Biochemist: What surface does this antibody Fv cover on its target, an XRE family transcriptional regulator from Eubacteriales?

Structural biologist: A largely polar patch of short helices and the loops joining them. Every structure and binding effect here is a prediction from modelled interfaces, with nothing measured.

Biochemist: The target sequence is MFTEIFVQLLQEKNLTAYKVAKETSISQGLMNEYKNGIKLPTLQNVVKIADCLDCSIDYLLGRTDNPEINK

The starting Fv is VH: EVKLEESGGGLVQPGGSMKLSCVASGFTVSNHQMNWVRQSPEKGLDWVAEIYYEDDKIVTHYAESVKGRFTISRDDSKNSVYLQMNNLRPEDTGIYYCTPFGPQDDYWGQGTLVTVSA VL: DVVMTQTPLSLPVSLGDQASISCRSSQSLVSSNGNTFLHWFLQKPGQSPKLLIYKVSNRYSGVPERFSGSGSGTDFTLKISRVEAEDLGVYFCSQDYEPPGTFGGGTKLEIK

Backbone model:
């Protein structure tokens, strides 16, 4: 769910787990575990990842097909 | 507990070769961009090389001053990173550190001293 | 490569003084997301470098509040409000926005 959408967003935006880790200040090791489906992010890290990728939390978690951030 | 241990340094003459090793524990090297950073009294800290995975491919980059002479590599089964240094010059002298180098990954070893002297 | 220029090269102080160190980059370090990839390291005598401040103004875990960073664009400053003996050493700014990562030449904080 999260993992597939995260990997897809990395590909669509031409980003790497490394660049997302740099932008969010989340550990590179942890970000790669997210990418590889080993761990799911905490709520705080989901927010940081969603902000970095400029998408809604609902989209990132698979609750909608609309990537736009709701206000 | 995270630990990084650099080794393989020593005295070498100009034009010589040397291979540095870095063994990590407490974190998985293949999940990180790993870097060699060197330090000399004359030039301070100097980023040398980096290695990481991008979509199952190994990606490397080198500082211009070492391109064509140095090769960074890794062995994931040994959780290790290496730096093969060829055609060494006196300006390559310094302490070489291996580090993932980031806000949540600020891990450094003690470094290994490389001395290039005639 | 991005050139990082630090001033001063040596900063003699008395304990309890305020200290200020400047760093200038040869280009902007700001990403499209608005983050600025300018960091500060402290290297104490006989030790490896340690991260002090990341992304201009964020203190790394365990860094005392007397350290603060500021700046924007290409001009950055590290301040120490009350220098203690444990703060002595060499301070480096660095950037990892544009490969390869680069460092400033260092500022030695030392007792007068």
């Amino acid at each position: 769910m999260f993992t597939e959408i995260f990997v897809q967003l990395l590909q669509e935006k031409n980003l790497t787990a490394y660049k997302v880790a740099k932008e969010t200040s989340i550990s590179q090791g942890l970000m790669n575990e997210y990418k590889n489906g080993i761990k799911l992010p905490t709520l705080q890290n989901v927010v940081k990842i969603a902000d970095c990728l400029d998408c809604s939390i609902d989209y990132l978690l698979g609750r909608t097909d609309n990537p736009e951030i709701n206000k | 507990e995270v630990k990084l241990e650099e080794s393989g340094g020593g005295l070498v003459q100009p034009g010589g070769s040397m291979k540095l090793s870095c063994v990590a524990s407490g974190f998985t090297v293949s999940n990180h961009q790993m870097n060699w950073v060197r330090q000399s009294p004359e030039k301070g800290l100097d980023w040398v090389a980096e290695i990481y995975y991008e979509d199952d491919k190994i990606v490397t980059h080198y500082a211009e001053s070492v391109k064509g002479r140095f090769t960074i590599s890794r062995d994931d089964s040994k959780n290790s990173v290496y730096l093969q240094m060829n055609n060494l010059r006196p300006e390559d002298t310094g302490i070489y550190y291996c580090t993932p180098f980031g806000p949540q990954d600020d891990y450094w070893g003690q470094g290994t001293l490389v001395t290039v002297s005639a | 490569d991005v050139v990082m220029t630090q001033t001063p090269l040596s900063l003699p102080v008395s304990l309890g003084d305020q200290a200020s160190i400047s760093c200038r980059s040869s280009q902007s370090l700001v990403s499209s997301n608005g983050n600025t990839f300018l960091h500060w390291f402290l290297q104490k005598p006989g030790q490896s470098p340690k991260l002090l401040i990341y992304k201009v103004s964020n203190r790394y875990s365990g860094v005392p509040e007397r350290f603060s960073g500021s700046g924007s664009g290409t001009d950055f400053t590290l301040k120490i409000s009350r220098v203690e003996a444990e703060d002595l050493g060499v301070y480096f700014c660095s950037q990892d926005y544009e490969p390869p990562g680069t460092f400033g030449g260092g500022t030695k904080l030392e007792i007068k």

Structural biologist: We number sequentially along each chain, with H: for heavy, L: for light and no prefix for the target. The heavy chain sits over Thr16, Tyr18 and the stretch from Ile26 to Lys35, while the light chain covers Lys22, Glu23 and Ser25. Each round is compared with the best design so far, the incumbent.

Biochemist: Round one combines H:D105P and L:D96E. What do the aspartates touch, and what happens?

Structural biologist: H:Asp105, in CDR-H3, hydrogen-bonds to Ser27 and the Gln28 backbone. L:Asp96, in CDR-L3, bonds to Lys22 through its own backbone. The pair is expected to reduce affinity. No reliable pose emerges, but proline cannot supply aspartate's side-chain bonds and may distort the loop.

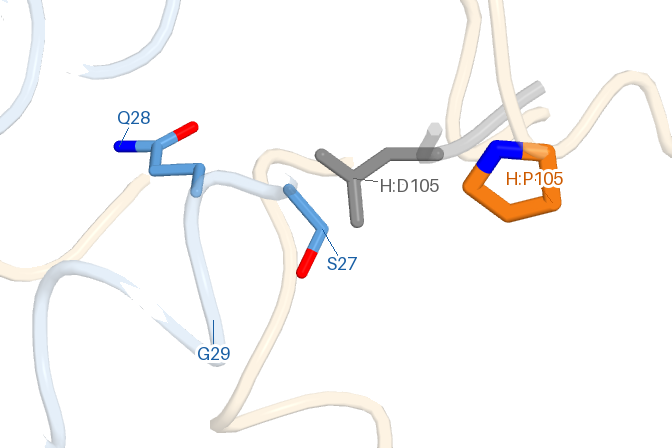
H:D105P near Ser27, Gln28 and Gly29, with the old side chain gray, the new one orange and target residues blue. Only one of the repeated predictions is pictured each time, with dashes for its possible hydrogen bonds; only those that persist from model to model count as bonds in the text.

Biochemist: Round two tries H:N31R with L:D96G.

Structural biologist: H:Asp105 is back, as we keep the starting design. H:Asn31, in CDR-H1, rests against Asn32 and makes a backbone hydrogen bond to it, while L:Asp96 holds Lys22. Predicted affinity is lower. The placement is too uncertain to tell whether arginine's bulk or glycine's flexibility is responsible.

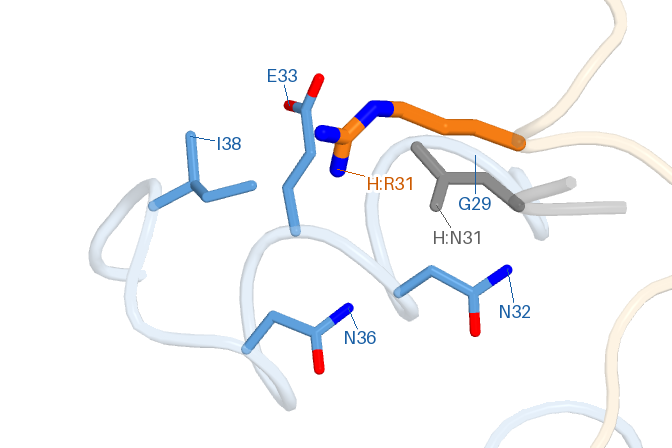
H:N31R beside Gly29, Asn32 and Glu33.

Biochemist: What about L:S31G alone?

Structural biologist: L:Ser31, in CDR-L1, hydrogen-bonds to Glu23. The mutation is predicted to be deleterious. Again the pose is unresolved, though removing a hydroxyl that suits the target's carboxylate is a plausible cause.

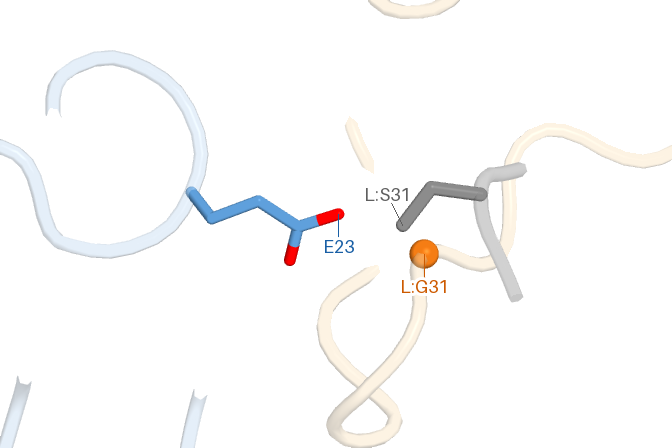
L:S31G next to Glu23.

Biochemist: Round four is H:Y52R, in CDR-H2.

Structural biologist: H:Tyr52 has no consistent contact with the target. Arginine is expected to enhance affinity, and this becomes the incumbent. It lies against Tyr18, and nearby H:Glu54 gains contact with that ring and a hydrogen bond to Thr16, although H:Gln104 leaves Ile26. Arginine's reach and flat, charged tip probably suit an exposed aromatic ring.

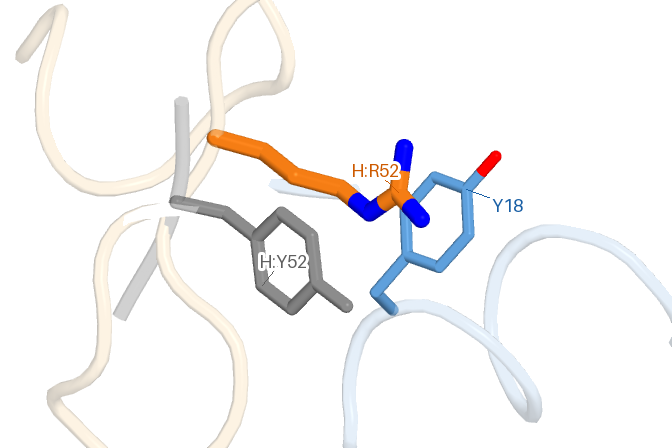
H:Y52R beside Tyr18.

Biochemist: Next comes L:D96E by itself.

Structural biologist: The aspartate still makes its backbone bond to Lys22. The change is predicted to be neutral, so the incumbent stays. Glutamate keeps that bond and adds packing on Lys22, while H:Glu54 loses its bond to Thr16. This tolerance points to the proline as round one's problem, albeit in a slightly different background.

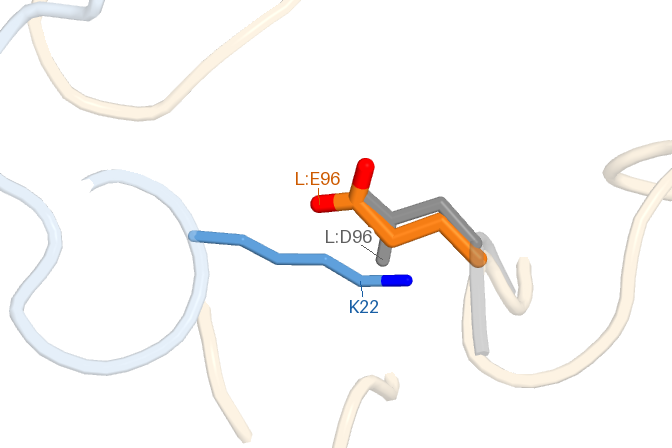
L:D96E next to Lys22.

Biochemist: Round six brings H:N31Q, H:E54T and L:F37Q.

Structural biologist: H:Asn31 contacts Asn32, H:Glu54 spans Thr16 and Tyr18, and L:Phe37, in CDR-L1, lies against Lys22 and Glu23. Predicted affinity is much lower. H:Gln31 preserves its contacts, but H:Thr54 only rests on Thr16, and L:Gln37 scarcely reaches its neighbours. Those losses are the likelier causes; an aromatic face can cover the hydrocarbon stems of lysine and glutamate better than an amide can.

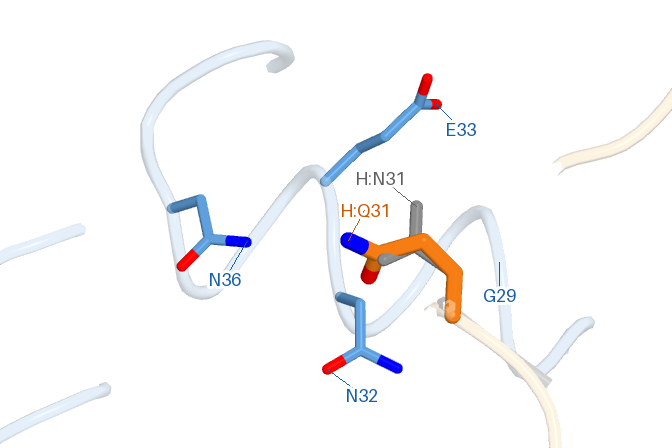
H:N31Q near Gly29, Asn32 and Glu33.

Biochemist: And H:E54F with H:P100R and H:F101I?

Structural biologist: H:Glu54 bonds to Thr16 and touches Tyr18, whereas H:Pro100 and H:Phe101, in CDR-H3, only graze Gln28. Together the mutations are expected to reduce affinity. H:Phe54 spreads over Ala17, Tyr18, Gln28 and Asn32, but neither CDR-H3 replacement holds a contact. CDR-H1 also loses packing on Asn32 and Tyr18 and its bond to Gly29, so the new ring may come at its neighbours' expense.

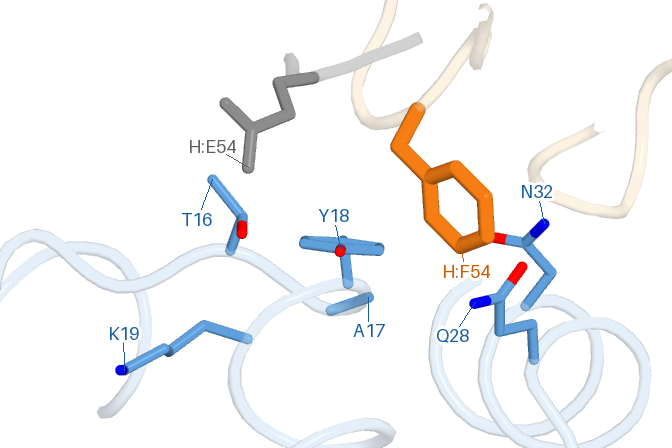
H:E54F among Thr16, Ala17, Tyr18, Gln28 and Asn32.

Biochemist: Round eight combines L:N35H, L:F37V and L:Y97F.

Structural biologist: L:Asn35 hydrogen-bonds to both the side chain and backbone of Glu23, L:Phe37 covers Lys22 and Glu23, and L:Tyr97 brushes Lys22. This set is predicted to be strongly deleterious. L:His35 hardly meets Glu23, L:Val37 falls short of the target, and L:Phe97 stays peripheral. L:Asp96 gains a salt bridge to Lys22, which apparently cannot offset the loosened hold on Glu23 and the contacts H:Glu54 also loses.

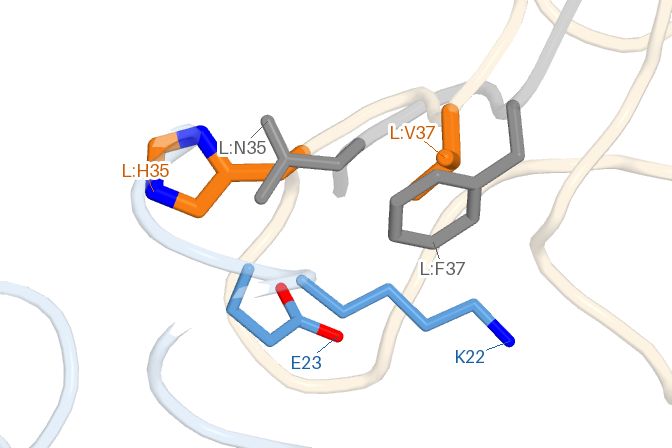
L:N35H and L:F37V beside Lys22 and Glu23.

Biochemist: What does H:E54V do alone?

Structural biologist: It replaces the glutamate bridging Thr16 and Tyr18, and predicted affinity is lower. Valine keeps only the packing on Thr16, despite gains by CDR-H3 at Ile26 and Gln28. Like threonine, it is short and branched, so lost reach probably matters, especially as losing the Thr16 bond was tolerated in round five.

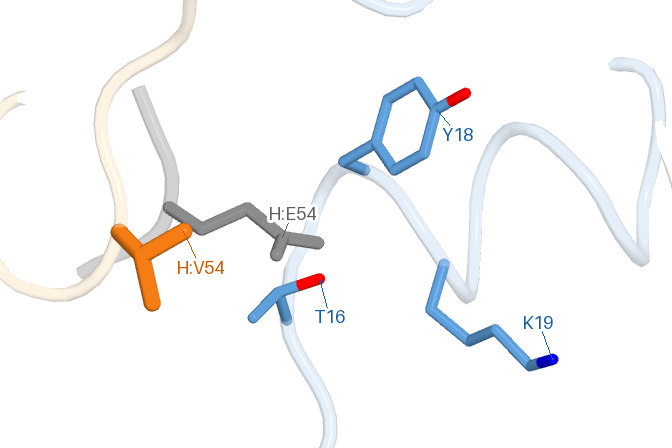
H:E54V near Thr16, Tyr18 and Lys19.

Biochemist: Round ten pairs H:I58Y with L:N33F.

Structural biologist: H:Ile58, in CDR-H2, makes no lasting target contact, and L:Asn33, in CDR-L1, leans on Glu23. The pair is predicted to be beneficial, and both mutations enter the incumbent. H:Tyr58 still makes no steady contact, but L:Phe33 reaches Leu15, Lys19, Glu23 and Cys52. H:Tyr53 also settles against Tyr18 and Gln28, while H:Glu54 loses its Thr16 bond. Covering the hydrophobic spot at Leu15 and Cys52 is an appealing explanation, though neither mutation is tested alone.

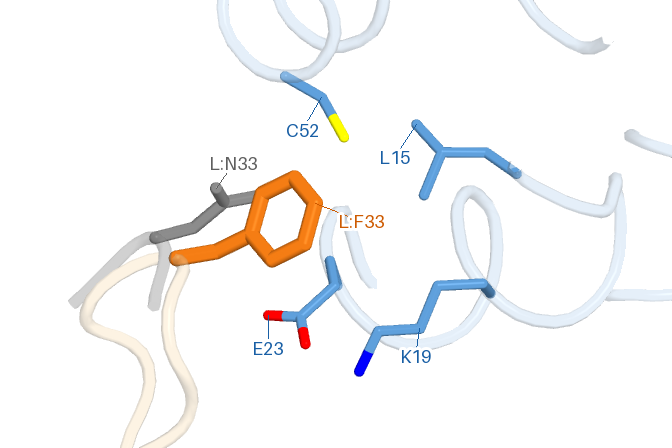
L:N33F among Leu15, Lys19, Glu23 and Cys52.

Biochemist: Then H:Y53L, H:D105M and L:F37Q?

Structural biologist: H:Tyr53 touches Tyr18 and Gln28, H:Asp105 bonds to Ser27, and L:Phe37 covers Lys22 and Glu23. These are expected to reduce affinity sharply. Leucine keeps only Gln28, methionine finds no stable partner, and glutamine again makes only glancing contact. CDR-H1 loses contacts too. Weakening several separate parts of the interface at once probably explains the size of the drop.

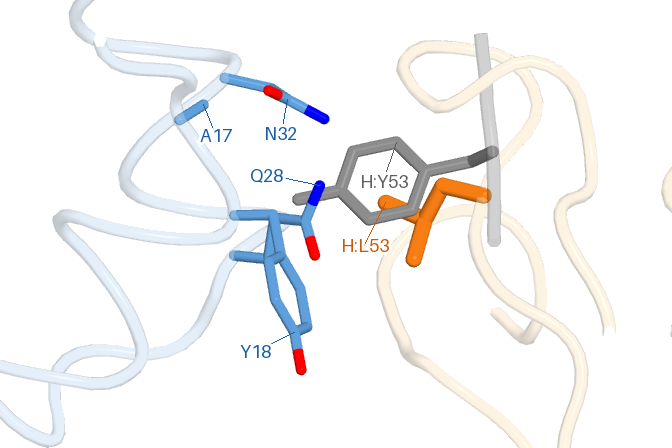
H:Y53L near Tyr18, Gln28 and Asn32.

Biochemist: Round twelve is H:R52Y, H:D106N and L:F33S.

Structural biologist: H:Arg52 lies on Tyr18, H:Asp106 in CDR-H3 has no regular partner, and L:Phe33 covers the patch around Leu15 and Cys52. Predicted affinity is far lower. Neither H:Tyr52 nor H:Asn106 engages the target, and H:Tyr53 loses its packing. L:Ser33 hydrogen-bonds to Glu23 but leaves the hydrophobic spot bare. That fits the earlier gains, suggesting a new polar bond is poor compensation for so much lost packing.

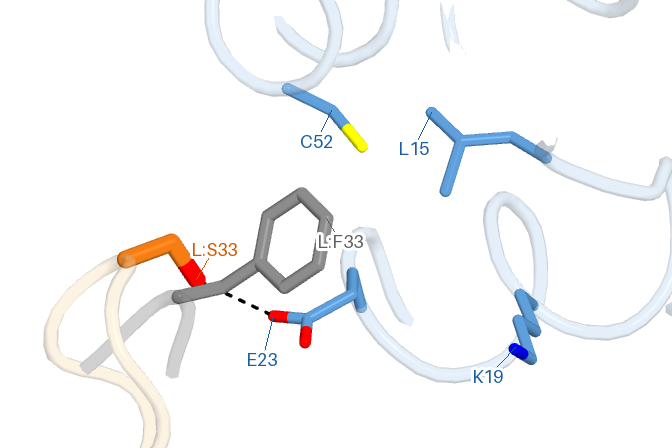
L:F33S near Leu15, Lys19, Glu23 and Cys52.

Biochemist: How about H:H32N, H:D105S and L:K55H?

Structural biologist: H:His32, in CDR-H1, rests on Gln28 and bonds to the Gly29 backbone. H:Asp105 bonds to Ser27, and L:Lys55, in CDR-L2, to Ser25 and the Glu23 backbone. The combination is predicted to be deleterious. H:Asn32 only skims the surface, H:Ser105 has no steady contact, and L:His55 keeps just the Ser25 bond. Each replacement is shorter, so insufficient reach may be the shared problem.

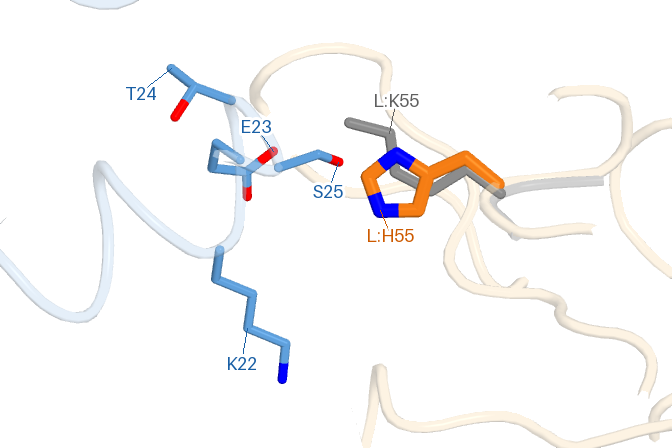
L:K55H beside Lys22, Glu23, Thr24 and Ser25.

Biochemist: Round fourteen tries H:H32Y, H:Q33A and H:D56E.

Structural biologist: H:His32 contacts Gln28 and Gly29. H:Gln33 hydrogen-bonds to Tyr18 and, through its backbone, to Gln28. H:Asp56, in CDR-H2, touches Tyr18. This set is expected to enhance affinity and becomes the incumbent. H:Tyr32 lies over Gln28 and Gly29, H:Ala33 keeps the backbone bond and rests on Tyr18, and the longer H:Glu56 adds a hydrogen bond to Thr16. H:Tyr53 leaves Gln28 but now bonds to Asn32 and the Tyr18 backbone. Alanine may make room for that rearrangement, though the credit belongs to the whole set.

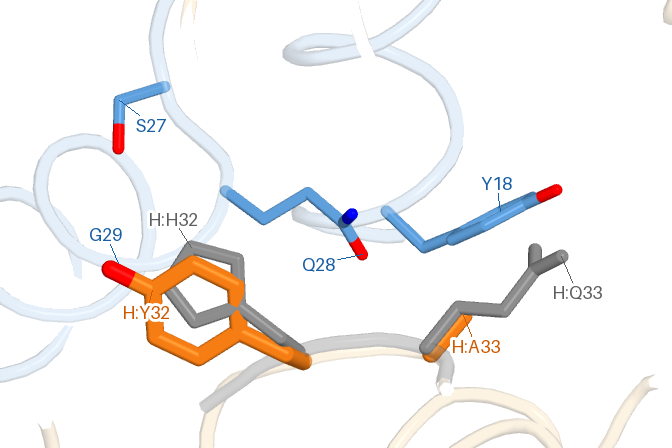
H:H32Y and H:Q33A near Tyr18, Gln28 and Gly29.

Biochemist: And H:A33Q with H:Y53N?

Structural biologist: H:Ala33 contacts Tyr18 and Gln28, while H:Tyr53 bridges Tyr18 and Asn32. Predicted affinity is lower. Glutamine recovers its hydrogen bond to Tyr18, but H:Asn53 hardly reaches Asn32, and H:Arg52 loses a hydrogen bond to Tyr18. Asparagine probably lacks the length and flat surface to replace the tyrosine bridge.

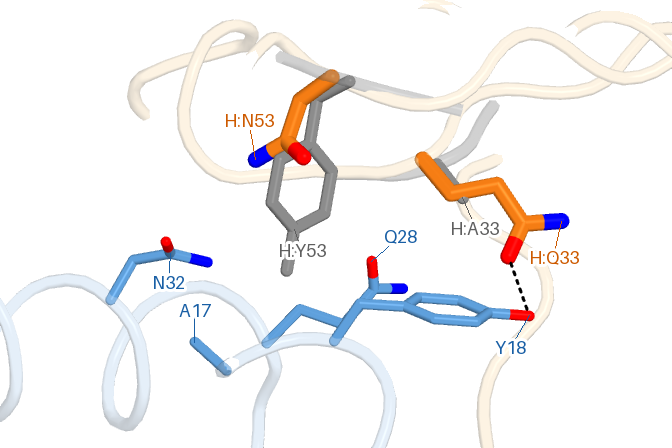
H:A33Q and H:Y53N near Ala17, Tyr18, Gln28 and Asn32.

Biochemist: Which design comes out best overall?

Structural biologist: The one from round fourteen, carrying H:H32Y, H:Q33A, H:Y52R, H:D56E, H:I58Y and L:N33F. Its predicted affinity is much higher than the starting design's, and its interface is modelled with confidence.

Its sequence is VH: EVKLEESGGGLVQPGGSMKLSCVASGFTVSNYAMNWVRQSPEKGLDWVAEIRYEDEKYVTHYAESVKGRFTISRDDSKNSVYLQMNNLRPEDTGIYYCTPFGPQDDYWGQGTLVTVSA VL: DVVMTQTPLSLPVSLGDQASISCRSSQSLVSSFGNTFLHWFLQKPGQSPKLLIYKVSNRYSGVPERFSGSGSGTDFTLKISRVEAEDLGVYFCSQDYEPPGTFGGGTKLEIK

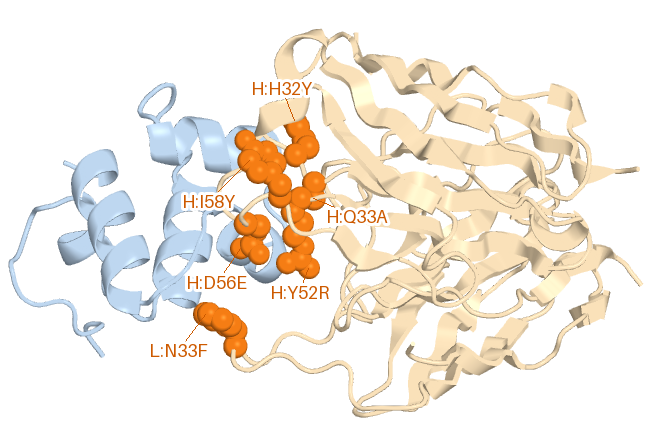
The final complex, with the target pale blue, the binder pale orange and side chains that differ from the start as orange spheres.

Biochemist: So what does this target want from a binder?

Structural biologist: The predictions favor enclosing Tyr18, with arginine at H:52, tyrosine at H:53 and glutamate at H:56, which also reaches Thr16. Tyrosine at H:32 covers Gln28 and Gly29, beside a small residue at H:33 whose backbone bonds to Gln28. Aspartate at H:105 suits Ser27 and the Gln28 backbone.

On the light chain, they favor hydrogen-bond donors around Glu23 and Ser25, namely L:Ser31, L:Asn35 and L:Lys55. Aromatic rings belong at L:33, over Leu15 and Cys52, and at L:37, against Lys22 and Glu23. L:96 accepts either acidic residue.

They disfavor removing the L:31 hydroxyl and putting a short, branched residue at H:54. Designs that give up H:Asp105 or the rings at H:53, L:33 or L:37 also have lower predicted affinity, though those mutations always come with others, so the individual preferences remain inferences.